The starting design is a 94-residue helical minibinder that sits against the strands and loops of a HypC/HybG/HupF family hydrogenase formation chaperone.

Target: MDNKNSMCLAIPGKIIKLNGMEALIEYPGENRKAFLGDDVKAKLGDYVLVQMGVVIRKLTSRQAKASLQAWTKPQDNLPVTTT

Starting design: DDYFERVERVFDELMAGHSEEERRLFRKTLRLLRRPMSRESLLDFIREFVRDASEEMSEELRRMFRELVREARGASPEGIREIFVALLVIIFLQ

Computed backbone of the complex, before any changes:
Amino acid sequence: MDNKNSMCLAIPGKIIKLNGMEALIEYPGENRKAFLGDDVKAKLGDYVLVQMGVVIRKLTSRQAKASLQAWTKPQDNLPVTTT
Amino acid sequence: DDYFERVERVFDELMAGHSEEERRLFRKTLRLLRRPMSRESLLDFIREFVRDASEEMSEELRRMFRELVREARGASPEGIREIFVALLVIIFLQ
Repeated sequence: MDNKNSMCLAIPGKIIKLNGMEALIEYPGENRKAFLGDDVKAKLGDYVLVQMGVVIRKLTSRQAKASLQAWTKPQDNLPVTTT
Repeated sequence: DDYFERVERVFDELMAGHSEEERRLFRKTLRLLRRPMSRESLLDFIREFVRDASEEMSEELRRMFRELVREARGASPEGIREIFVALLVIIFLQ
């Protein structure tokens, strides 16, 4: 059974630039380009899921919050930076 | 016959055993490739596609992908699209 570990990079990314069918997606530690068609009505600041360079879904605010909270649990022991 | 229409027909027949999510991703990718894009955008798209796909590649397949990407850098936009479709077929049918 494949599980979320084998597909665990389904972390949502935030659209920080958008031009036509091209978007720049912000992730922790890097930004990545992705491509979207007319079927996804996304705007700057939206959270999306990307697979193989394609925006496959826009998340609601509720979905993005839940996903981001799930990703922060394994990091509760990380040092807090003040810089 | 449109090249992408022929590919989609063949892929629909072969994708019967794949998940709806995989079928949806394949179709979205083909539809995006049919849109007007600059050479730079097409090459960026190949790069992002290969980056995610490479986790599951054998060493032999990874070498073949590197060669196809290298060929794409010297190709026309139509040639790049054809190479991208080849990469798609290889990934989803292995």

The binder's second and third helices supply most of the interface. Its Leu25, Leu32, Met37, Phe45 and Phe49 cover a nonpolar patch that includes the target's Met21, Phe35, Met52 and Val54, with salt bridges around the edge. All structures and effects here come from prediction, and real binding may differ. Each mutant is compared with the reference, the best design so far, and swaps are always in the binder.

In what direction, if any, would threonine 29 to methionine, glutamate 56 to glutamine and isoleucine 91 to tyrosine move predicted binding?

Result: Upward, and this becomes the reference. Met29 rests on the target's Val54 and Tyr91 on its Met52, which the old residues only grazed. Gln56 makes no lasting contact. Longer side chains plausibly cover the patch better, though no swap is tested alone.

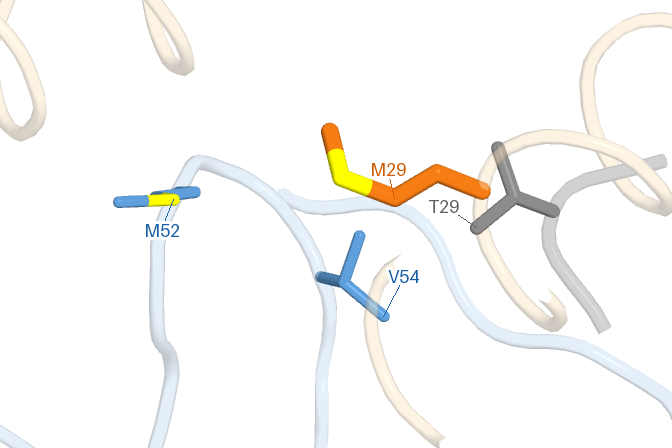
Threonine 29 to methionine near Met52 and Val54, with the old side chain gray, the new one orange and target residues blue. The close-ups each come from a single predicted structure, whose polar contacts are dashed; the description keeps to bonds found in a majority of the models.

Do phenylalanine 49 to leucine and glutamate 55 to isoleucine leave predicted binding unchanged?

Result: No, it drops sharply. Leu49 still meets the target's Met52, and position 55 stays off the interface. An aromatic ring may fit methionine better, but the contacts do not explain so large a loss.

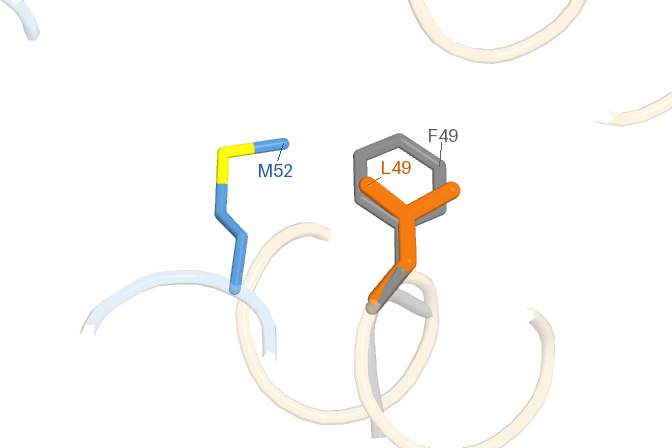
Phenylalanine 49 to leucine beside the target's Met52.

Does the mutant with phenylalanine 11 to methionine, lysine 28 to arginine, glutamate 55 to proline and glutamate 82 to lysine lose predicted affinity?

Result: Yes, affinity is lost. Arg28 keeps the salt bridge to the target's Asp39 and shifts a hydrogen bond from its Val55 backbone to Ile56. The other swaps lie off the interface, leaving the cause unclear.

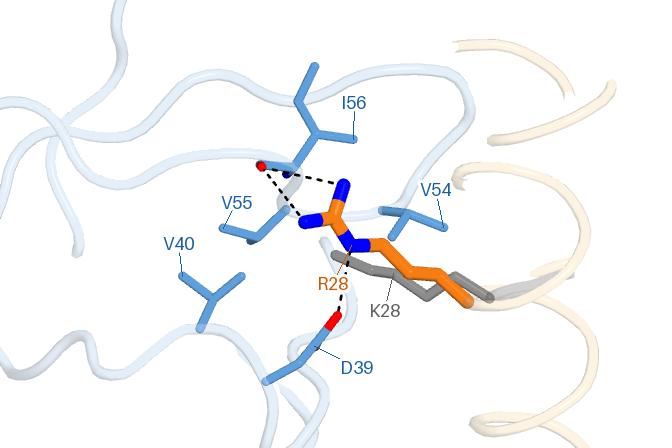
Lysine 28 to arginine near the target's Asp39, Val54, Val55 and Ile56.

Would you call glutamate 55 to proline, methionine 57 to leucine, glutamate 60 to arginine and leucine 61 to asparagine a predicted gain or loss?

Result: Seemingly a gain, and the new reference. None holds a contact with the target, so any benefit may come through the binder's shape around the end of its third helix. Pro55 evidently need not be harmful.

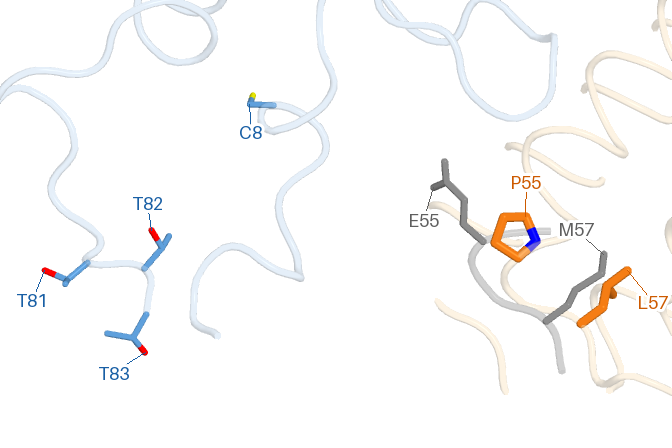
Glutamate 55 to proline and methionine 57 to leucine, with the target's Cys8 and Thr81 to Thr83.

Which way would leucine 32 to isoleucine, phenylalanine 49 to glutamate and tyrosine 91 to glutamate move predicted binding?

Result: Steeply downward, with no reliable placement of the binder. Both glutamates replace rings that lay against the target's Met52, and burying charge there is probably costly.

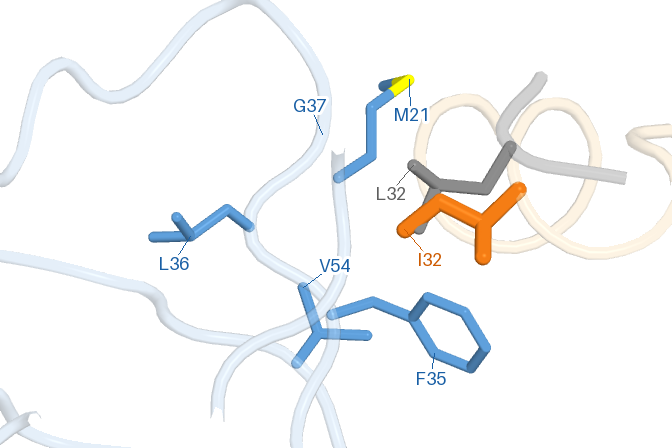
Leucine 32 to isoleucine among the target's Met21, Phe35, Leu36 and Val54.

Is predicted binding unchanged by leucine 32 to isoleucine, glutamate 48 to leucine, phenylalanine 49 to serine and aspartate 52 to phenylalanine?

Result: No, it falls far. Ile32 misses the target's Phe35, and both acids that paired with its Arg32 are gone. Ser49 hydrogen-bonds to the target's Met52 backbone, but apparently cannot compensate.

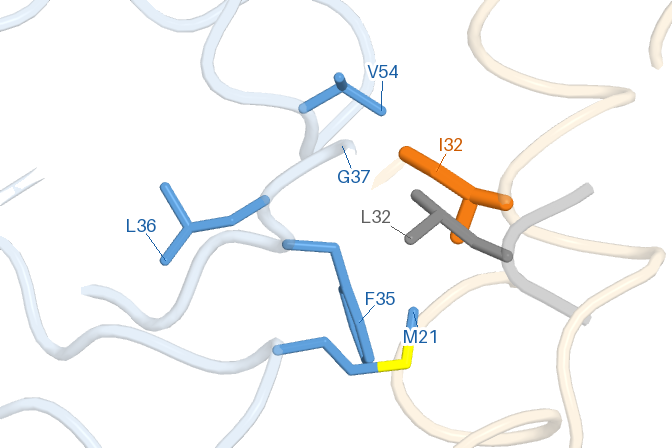
Leucine 32 to isoleucine with the target's Met21, Phe35, Leu36, Gly37 and Val54.

Does the mutant with serine 41 to glycine, glutamate 48 to histidine and arginine 51 to tyrosine lose predicted affinity?

Result: Yes, heavily, and its position becomes uncertain. The old side chains made a hydrogen bond to the target's Glu22 and salt bridges to its Arg32 and Glu30, respectively. This polar edge seems to matter, although glycine may also loosen the helix.

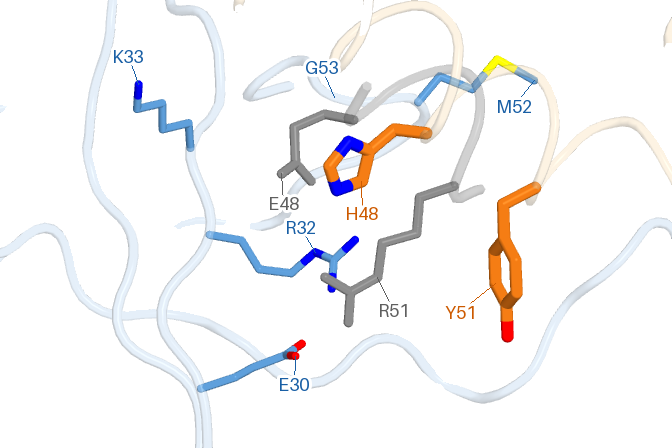
Glutamate 48 to histidine and arginine 51 to tyrosine near the target's Glu30, Arg32 and Lys33.

In your view, are glutamate 21 to glutamine, leucine 32 to alanine, phenylalanine 45 to tyrosine and aspartate 52 to glutamate a predicted gain or loss?

Result: Seemingly a loss. Ala32 reaches only the target's Phe35, giving up Met21, Leu36 and Val54, which probably leaves a hollow. Glu52 drops the salt bridge to the target's Arg32, while Tyr45 keeps the old ring's partners.

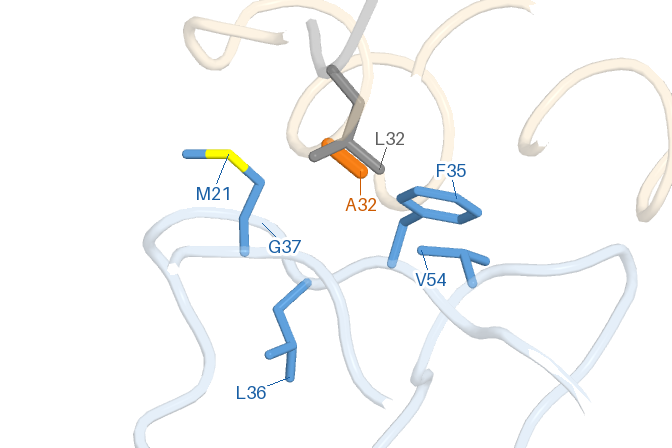
Leucine 32 to alanine amid the target's Met21, Phe35, Leu36 and Val54.

Where would methionine 29 to tryptophan, proline 36 to valine, phenylalanine 45 to tyrosine and glutamate 48 to aspartate take predicted binding?

Result: Downward. The binder shifts, and Tyr45 leaves the target's Val54 to hydrogen-bond with its Glu22. The shorter Asp48 loses the salt bridge to the target's Arg32. New contacts from Trp29 and Val36 apparently do not repay these losses.

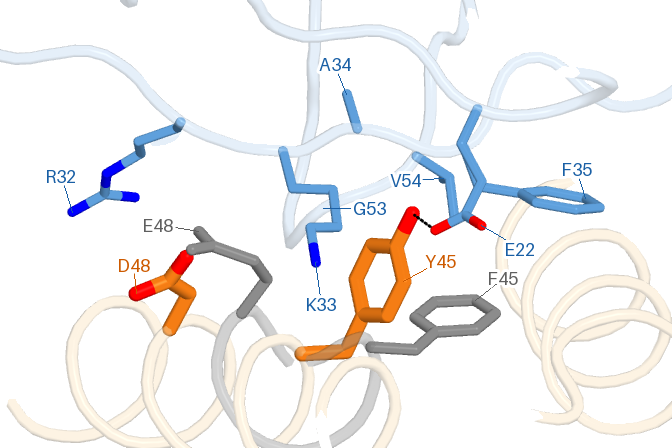
Phenylalanine 45 to tyrosine and glutamate 48 to aspartate near the target's Glu22, Arg32, Phe35 and Val54.

Do glutamate 21 to lysine, lysine 28 to histidine and phenylalanine 49 to alanine leave predicted binding as it is?

Result: No, it goes down. His28, shorter and mostly uncharged, only brushes the target's Asp39, losing the salt bridge. Ala49 offers the target's Met52 much less surface. Either could outweigh Lys21's new contact with the target's Cys8.

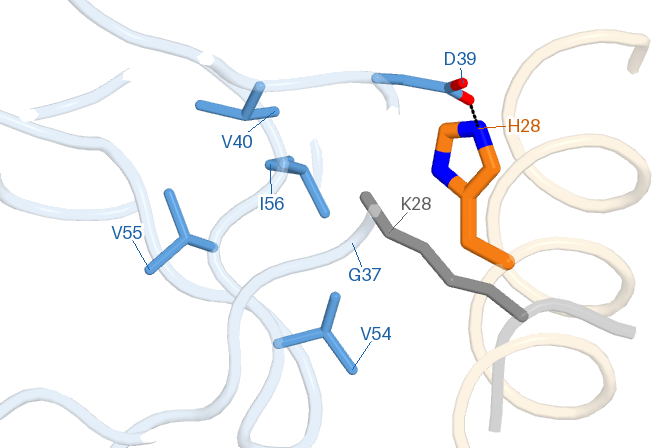
Lysine 28 to histidine near the target's Asp39, Val54 and Val55.

Do histidine 18 to asparagine, serine 58 to aspartate and tyrosine 91 to phenylalanine cost predicted affinity?

Result: Yes, a great deal. Phe91 still lies against the target's Met52, and the other swaps sit in loops off the interface. The contacts offer no explanation.

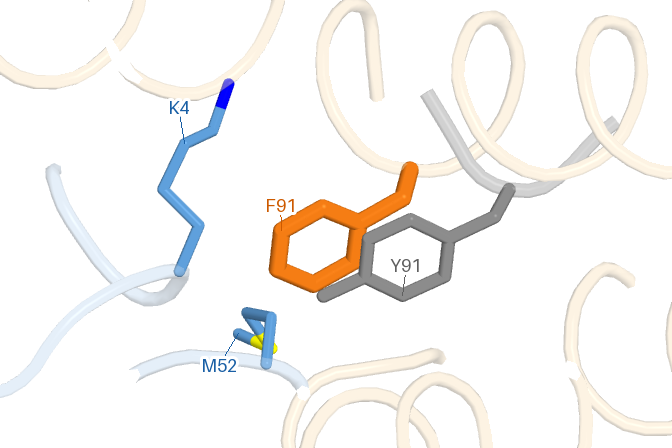
Tyrosine 91 to phenylalanine with the target's Lys4 and Met52.

Would you judge leucine 32 to glutamate and methionine 37 to glutamate a predicted gain or loss?

Result: Seemingly a severe loss, without a dependable docking position. Both old side chains covered the target's Met21 and Phe35. Carboxylates likely suit that oily surface poorly, especially with the target's Asp38 nearby.

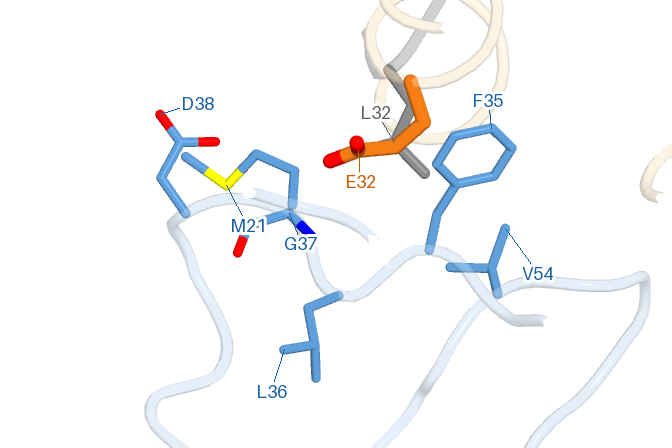
Leucine 32 to glutamate near the target's Met21, Phe35 and Asp38.

In what direction would lysine 28 to asparagine, serine 41 to lysine and phenylalanine 45 to tryptophan move predicted binding?

Result: Far downward. Lys41 gains a salt bridge to the target's Glu22, but Asn28 loses the one to its Asp39, and binder Arg35 parts from its Asp38. Trp45 retains the old contacts, though its bulk may disturb the fit.

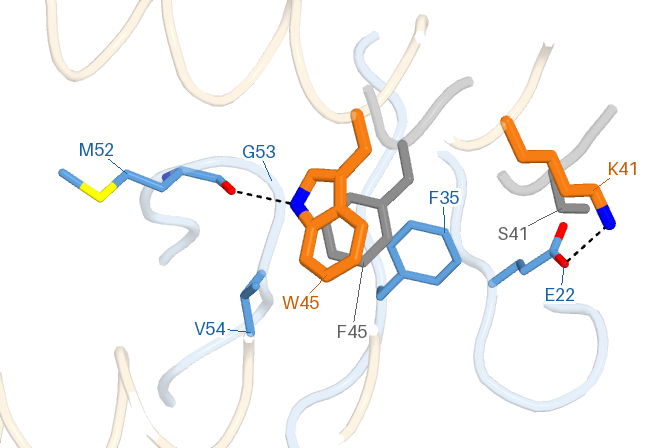
Phenylalanine 45 to tryptophan and serine 41 to lysine near the target's Glu22, Phe35 and Val54.

Does predicted binding hold steady with leucine 25 to isoleucine, arginine 35 to lysine, phenylalanine 45 to tyrosine and aspartate 52 to glutamate?

Result: No, it plunges. Lys35 preserves arginine's contacts, but Ile25 and the binder's Met29 lose the target's Val54. Glu52 again misses the target's Arg32, suggesting that side-chain length matters as well as charge.

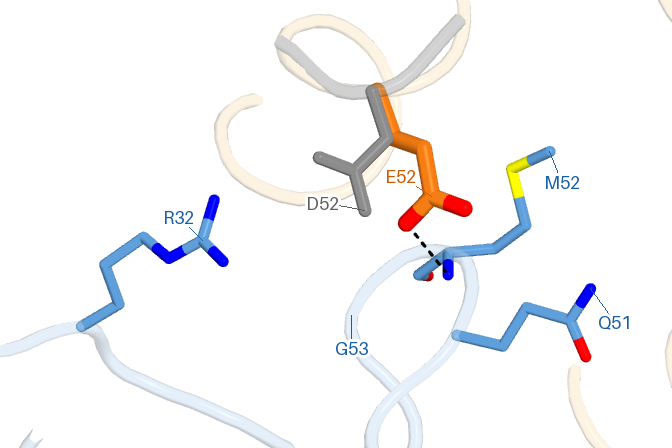
Aspartate 52 to glutamate beside the target's Arg32, Gln51 and Met52.

Does the mutant with aspartate 2 to serine and arginine 24 to aspartate lose predicted affinity?

Result: No, it gains, and becomes the reference. Neither position keeps contact with the target. Binder Leu25 regains the target's Met52, while Lys28 lets go of its Val54 and Val55, so the cause is not evident.

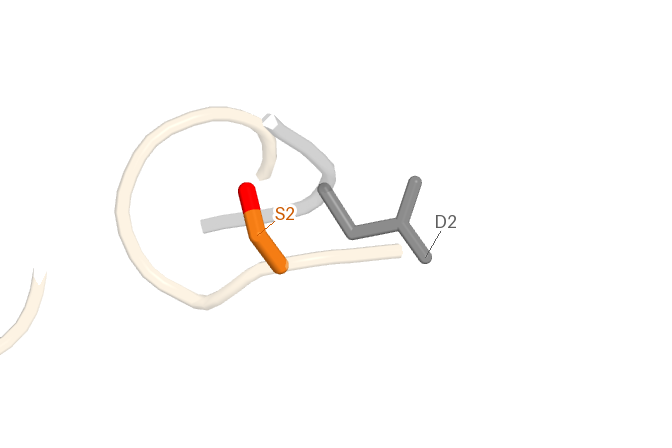
Aspartate 2 to serine, with no target residue close enough to draw.

Would you expect a gain or a loss from leucine 32 to alanine, aspartate 44 to phenylalanine, phenylalanine 45 to methionine and arginine 51 to glutamine?

Result: Seemingly a large loss, and the prediction cannot settle on a placement. The swaps shrink the nonpolar center and remove the charges paired with the target's Lys33 and Glu30, so blame cannot be apportioned.

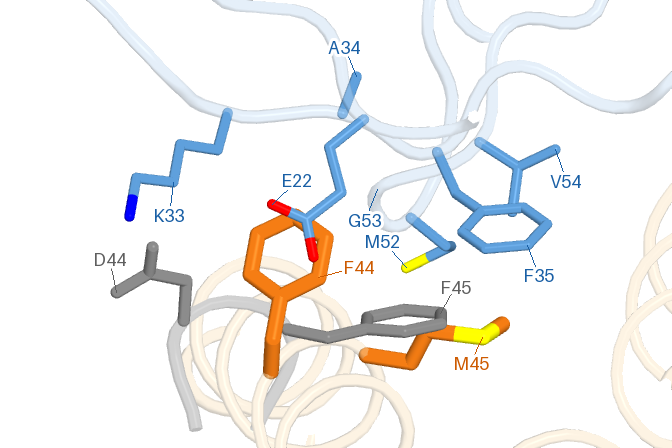
Aspartate 44 to phenylalanine and phenylalanine 45 to methionine near the target's Lys33, Phe35 and Val54.

The best design is the Ser2 and Asp24 mutant, which also inherits Met29, Pro55, Gln56, Leu57, Arg60, Asn61 and Tyr91. It is predicted to bind far better than the start, with a confidently modelled interface.

Final design: DSYFERVERVFDELMAGHSEEERDLFRKMLRLLRRPMSRESLLDFIREFVRDASPQLSERNRRMFRELVREARGASPEGIREIFVALLVIYFLQ

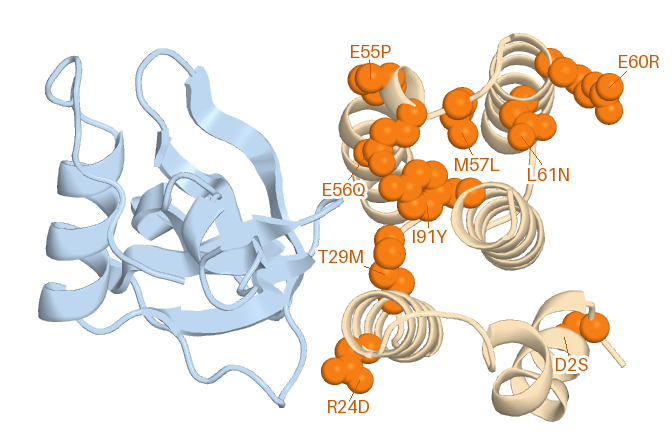
The final complex, with the target pale blue, the binder pale orange and side chains that differ from the start as orange spheres.

Since every mutant combines swaps, the lessons for single positions are inferences. The predictions favor a nonpolar center: binder Leu32, Met37 and Phe45 over the target's Phe35 and its neighbors, Leu25 and Met29 on its Val54, and aromatic Phe49 and Tyr91 on its Met52. Around that center they favor matched polar partners: binder Lys28 and Arg35 for the target's Asp39 and Asp38, Asp44 for its Lys33, Glu48 and Asp52 for its Arg32, Arg51 for its Glu30, and Ser41 for its Glu22.

They disfavor charges or small side chains in the center, broken salt bridges at the edge, and even similar replacements at binder positions 32, 45, 49 and 52. The predicted gains come from mutants that keep these anchors while extending nonpolar cover or changing residues outside the interface.